The starting design is a 91-residue minibinder against the archaeal UPF0147 protein ENO35_04000.

Target sequence: MSKAEEELRAVIEVFDDLIGDQSIPRNLRKVITETKEKLMSKKDSLDLRIASAIFALEDLVNDPSLPIHARSSIFTIIGKLESISSSLS

Starting binder: GRSREMKEILKEVLELLKRAQEGKIDLESANDEILERFKRLKRVAKTEEQRKDALYMYSHMRRVLRAIEREGGGSERAKRLLSEFEEKVYA

Folding the sequences together gives this model.
Amino acid sequence: MSKAEEELRAVIEVFDDLIGDQSIPRNLRKVITETKEKLMSKKDSLDLRIASAIFALEDLVNDPSLPIHARSSIFTIIGKLESISSSLS
Amino acid sequence: GRSREMKEILKEVLELLKRAQEGKIDLESANDEILERFKRLKRVAKTEEQRKDALYMYSHMRRVLRAIEREGGGSERAKRLLSEFEEKVYA
């Protein structure tokens, strides 16, 4: 298993934790779910899927209804995705 | 190809990145303004090719900002990445 696949799996675990977190408003959990699904879909190259995911998460992290702990987890996801993206080049 | 509005938005992003590189705007402010430009760019992009172009430019922009943040605007990496971004804006 490649390092990139290993790191992506760790990212998906954080996504799953957030999706199951009832303290996050339903509309925001839906965004998180859709972002995960697009990231896992193999319809586009990995770098494009990562760029799309980071863009969506940057918008999400600025939503005032997002709990502080969820915001922290989203920043963790963004950092991990940036690391994966850097290794692809 | 890019629409006229997409080209104008990307030029605005380029100027924000240049200001950030030169230290004329702090990185948090630059990131906020650039994010708003990419939200506009996403709304203006009508074709799948335009949407992919916007995402690739977003990815490149993030690499520029990270290089400025971690290594300073005067670093060789920050200068190279910004120059490459500029080339793609006008390509």

The binder meets the target through its second and third helices. On helix 2, L35, F38, K39 and K42 surround target F55. On helix 3, L55, Y56 and Y58 lie along the target's surface from L48 to F55, while R62 and R66 form salt bridges with target glutamates. Every structure described here, like every gain, loss or lack of effect, is computed rather than measured.

Each variant is made from the best design so far, called the reference, and compared with it.

## L35T

Binder L35 contacts target F55 and E58. With threonine in its place, predicted affinity decreases sharply. T35 makes no stable contact, and binder K39 also loses touch with target F55. A short, polar side chain probably cannot fill this space.

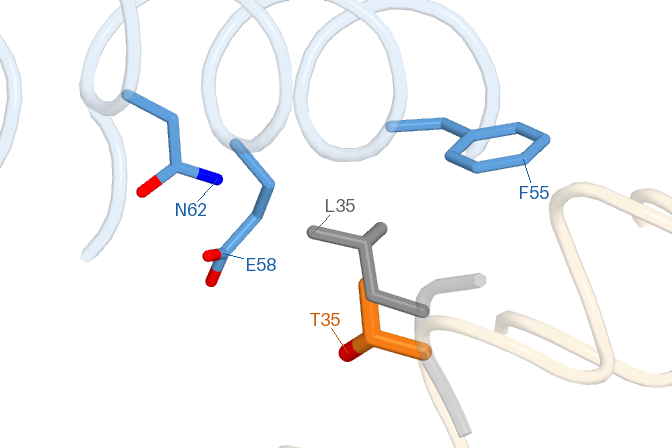
L35T near target F55, E58 and N62, with the old side chain in gray, the new one in orange and target residues in blue. Here and below, any dashes link polar atoms that lie close in one sampled model; the description keeps to bonds found in a majority of the models.

## F38L

Leucine replaces binder F38, whose ring rests against target F55. The variant comes out far behind in the prediction. The complex cannot be modelled reliably, so its contacts are unknown, but leucine may offer too little surface to replace the ring.

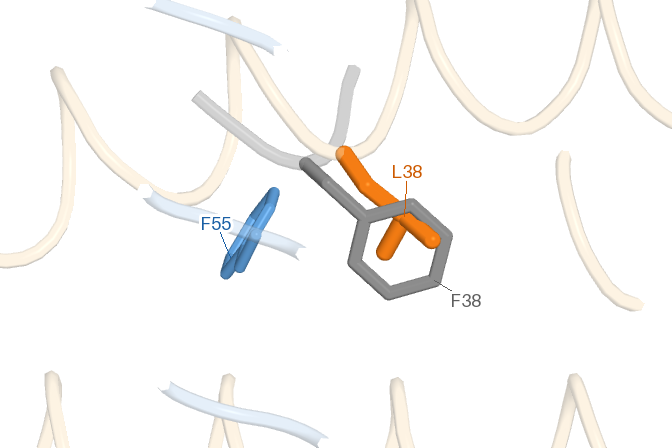
F38L beside target F55.

## R62Y

Binder R62, here changed to tyrosine, lies against target I54 and forms salt bridges with target E58 and E82. Predicted affinity decreases. Y62 touches all three residues and hydrogen-bonds to target E58, but both salt bridges disappear, as does the one from binder R66 to target E82. This acidic patch appears to favor a positive charge.

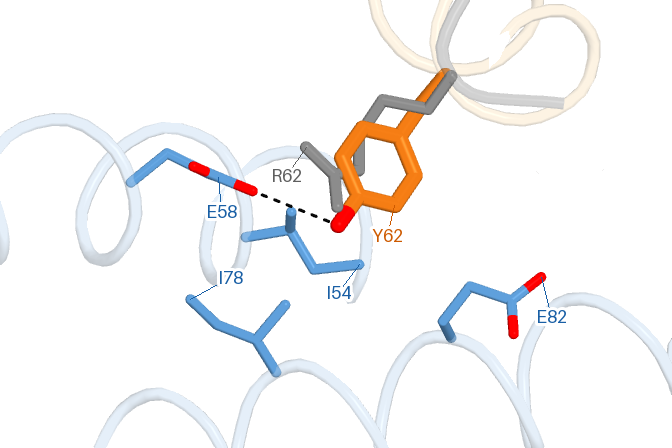
R62Y among target I54, E58, I78 and E82.

## Y56L

This substitution puts leucine at binder Y56, which leans on target L48. The prediction is essentially unchanged, and the reference keeps tyrosine. L56 preserves the contact, suggesting that it does not require an aromatic ring.

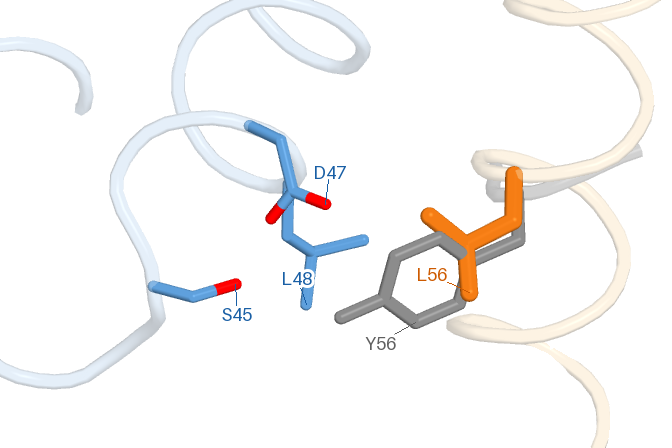
Y56L with target S45, D47 and L48.

## R66Y

Tyrosine takes the place of binder R66, a salt-bridge partner of target E82. The variant is inferior by the score. Y66 touches target E82 and S86, but the added contact apparently does not compensate for the lost charge pairing.

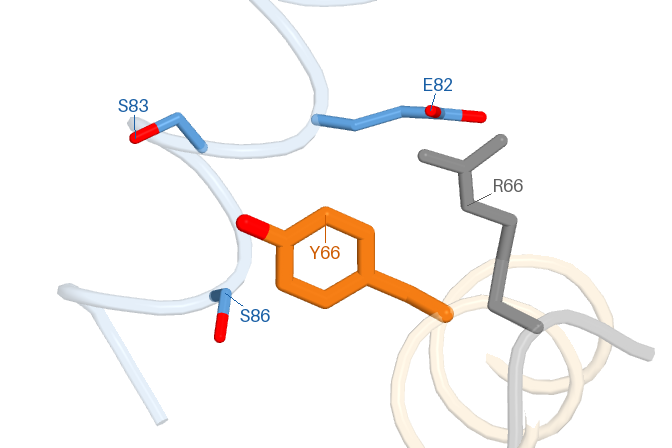
R66Y near target E82, S83 and S86.

## N31D

Binder N31, on helix 2, only grazes target E58. Changing it to aspartate causes a large decrease in predicted affinity. No dependable binding arrangement emerges, although repulsion between the new carboxylate and the target glutamate is a plausible cause.

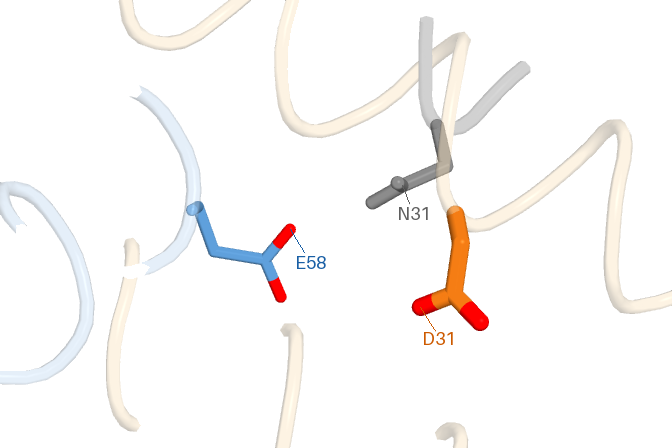
N31D beside target E58.

## Y58L

Binder Y58 sits against target I54 and F55 and is replaced by leucine. By the score, the result is far inferior. The binder's placement becomes uncertain, so the reason can only be inferred: leucine may lack the reach and flat surface to cover this hydrophobic patch.

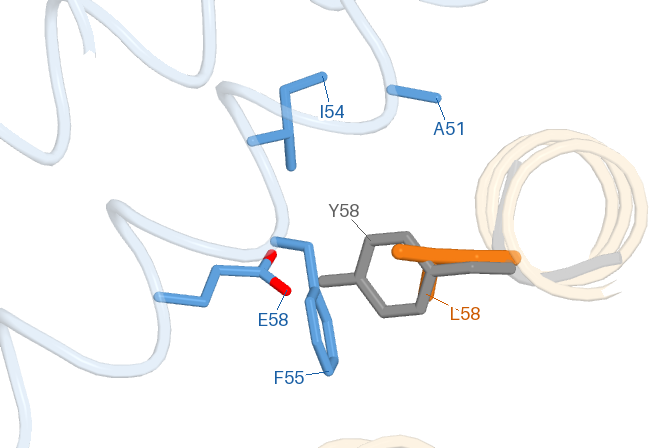
Y58L with target A51, I54, F55 and E58.

## N31Y

Binder N31, in marginal contact with target E58, now becomes tyrosine. This variant comes out behind in the prediction. Y31 presses against target E58 and hydrogen-bonds to it, while binder L35 loses its contact with that glutamate. The bulky ring may gain its interactions at a neighbor's expense.

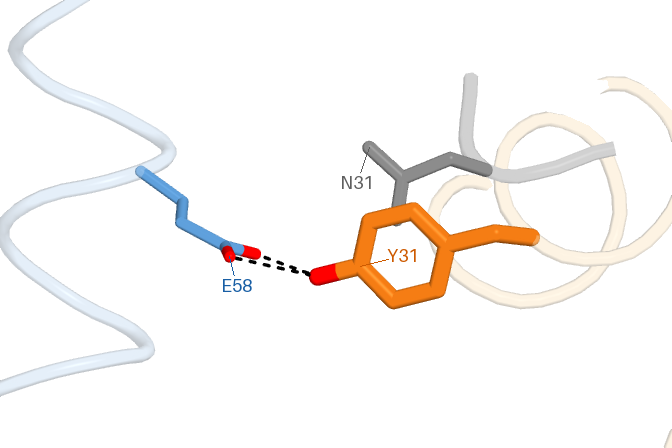
N31Y beside target E58.

## L35F

Phenylalanine replaces binder L35, which touches target F55 and E58. Predicted affinity increases, and the variant becomes the reference. F35 keeps both contacts and extends to target D59. Taken with the threonine result, this suggests that the site rewards a large hydrophobic side chain.

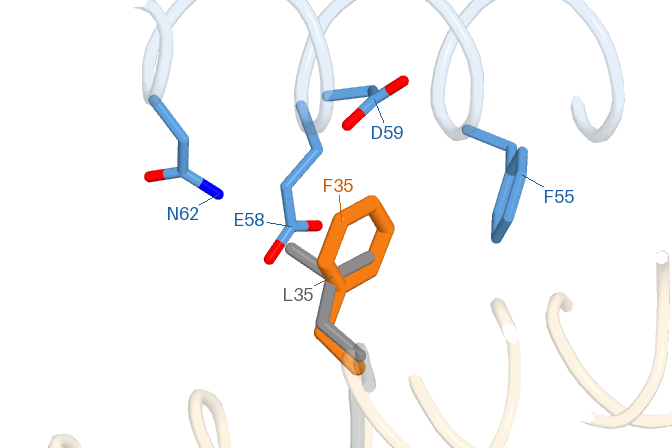
L35F among target F55, E58, D59 and N62.

## R77K

Binder R77, on helix 4, has no persistent contact with the target. Substituting lysine leaves predicted affinity about the same, and the change is not kept. K77 also stays clear of the interface and preserves the charge, which probably explains the tie.

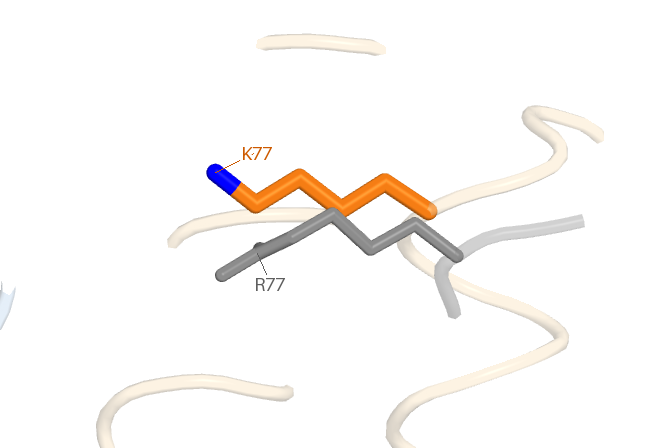
R77K, with no target residue close enough to draw.

## Y56R

In the current reference, binder Y56 contacts target L48 and hydrogen-bonds to target S45. With arginine here, the variant comes out ahead in the prediction, making L35F/Y56R the reference. R56 still touches target L48 and trades the hydrogen bond for a salt bridge with target D47, while binder L55 loses contact with target L48. Since leucine at position 56 was neutral, the positive charge is the likely advantage.

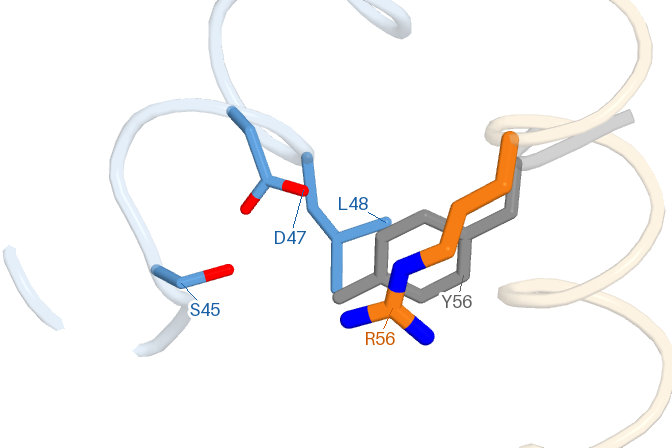
Y56R with target S45, D47 and L48.

## S59M

Methionine replaces binder S59, a helix 3 residue that just brushes target A51 and S85. The variant is superior by the score, and the reference becomes L35F/Y56R/S59M. M59 settles against target A51 and I54, and binder L55 regains its contact with target L48. The longer, nonpolar side chain probably fills space that serine leaves open.

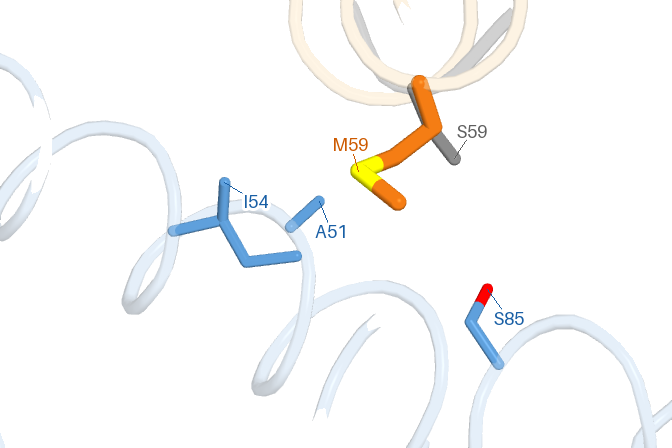
S59M near target A51, I54 and S85.

## K42M

Binder K42, which flanks target F55, is changed to methionine. The two designs are roughly level in the prediction, so lysine stays. M42 retains the contact, suggesting that the hydrocarbon part of lysine is what meets the ring. Elsewhere, binder K39 gains a salt bridge with target D59 and binder L55 loses touch with target L48, changes that may offset each other.

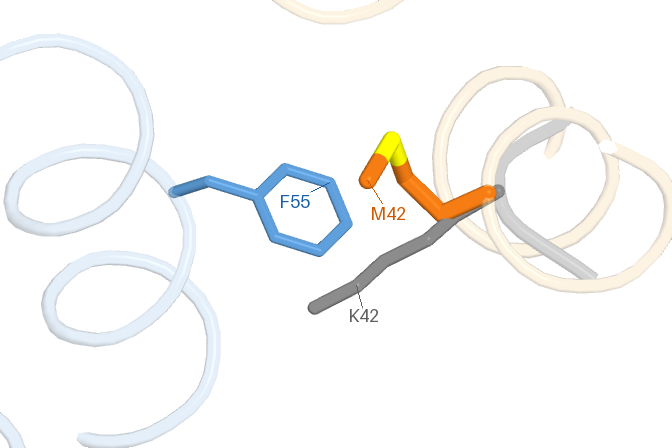
K42M beside target F55.

## R77K on the current reference

Lysine is tried again at binder R77, which still lies outside the interface. Predicted affinity shows no clear change, and the reference stands. As before, K77 finds no lasting partner on the target.

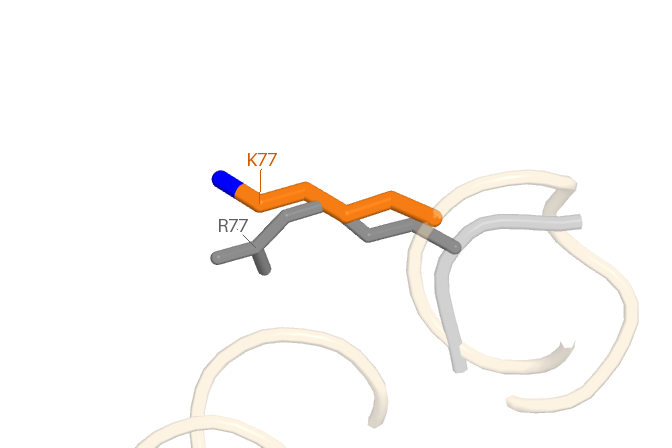
R77K, again with no target residue in drawing range.

## R70Q

Glutamine replaces binder R70, a helix 3 residue without stable target contacts. The effect on the score is neutral, and the substitution is not carried forward. Q70 does not engage the target either, so this charge seems dispensable.

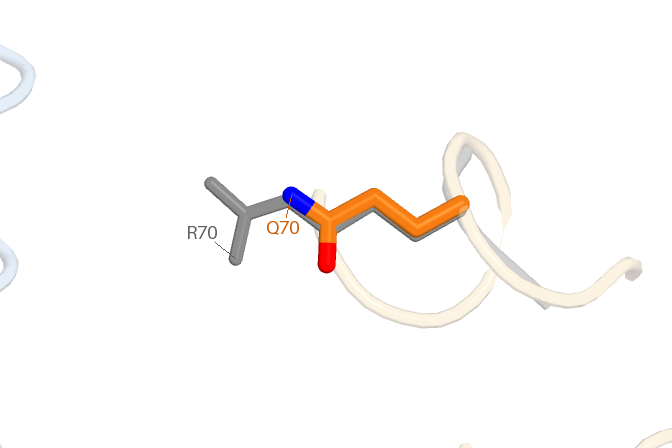
R70Q, with no target residue near enough to be shown.

## N31K

In the current reference, binder N31 hydrogen-bonds to target E58. With lysine in its place, predicted affinity holds about steady, and asparagine is retained. K31 loses the hydrogen bond and forms no stable contact, despite being opposite in charge to the glutamate. That bond therefore appears to contribute little.

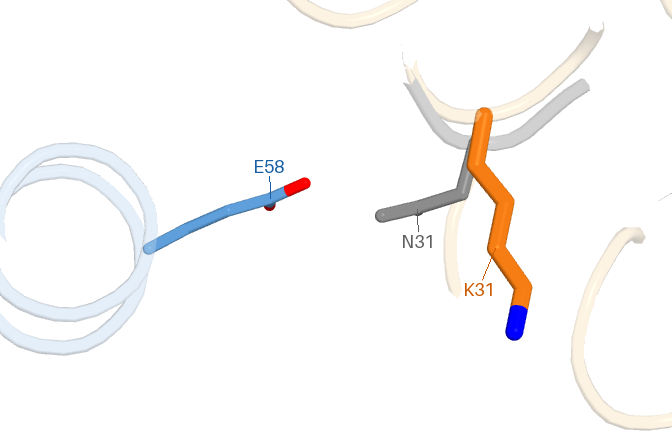
N31K beside target E58.

## The resulting design

The best design is L35F/Y56R/S59M. It comes out far ahead of the starting design in the prediction, and its interface is modelled with confidence.

Final binder: GRSREMKEILKEVLELLKRAQEGKIDLESANDEIFERFKRLKRVAKTEEQRKDALRMYMHMRRVLRAIEREGGGSERAKRLLSEFEEKVYA

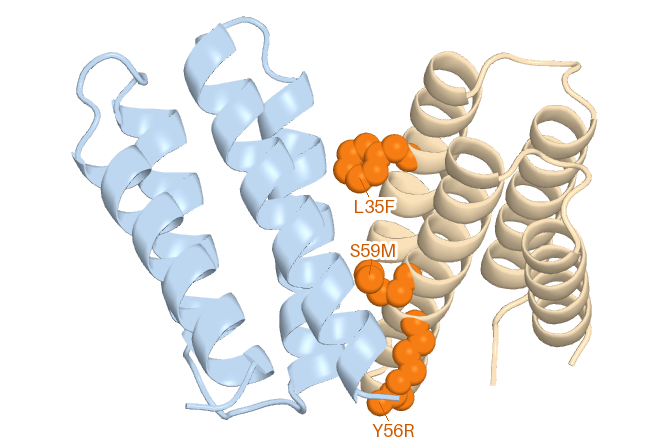
The final complex, with the target in pale blue, the binder in pale orange and the side chains of L35F/Y56R/S59M as orange spheres.

## What the target wants from a binder

The predictions favor broad hydrophobic coverage of target A51, I54 and F55. Binder positions 35, 38 and 58 each do better with an aromatic residue than with leucine, although F38 shows no direct target contact in the final model and may partly support its neighbors. Binder M59 extends the coverage, and binder L55 lies across target L48, A51 and S52.

Around this patch, the predictions favor positive charge facing the target's acidic residues. Binder R62 pairs with target E58 and E82, and binder R66 with target E82. Arginine is also preferred at binder position 56, though its salt bridge with target D47 is absent from the final model, so that explanation remains tentative.

The changes to avoid, according to the predictions, are a small polar residue at binder position 35, leucine at 38 or 58, tyrosine in place of arginine at 62 or 66, and an acidic residue or bulky ring at 31. Binder positions 42, 70 and 77 tolerate the substitutions tried but gain nothing from them.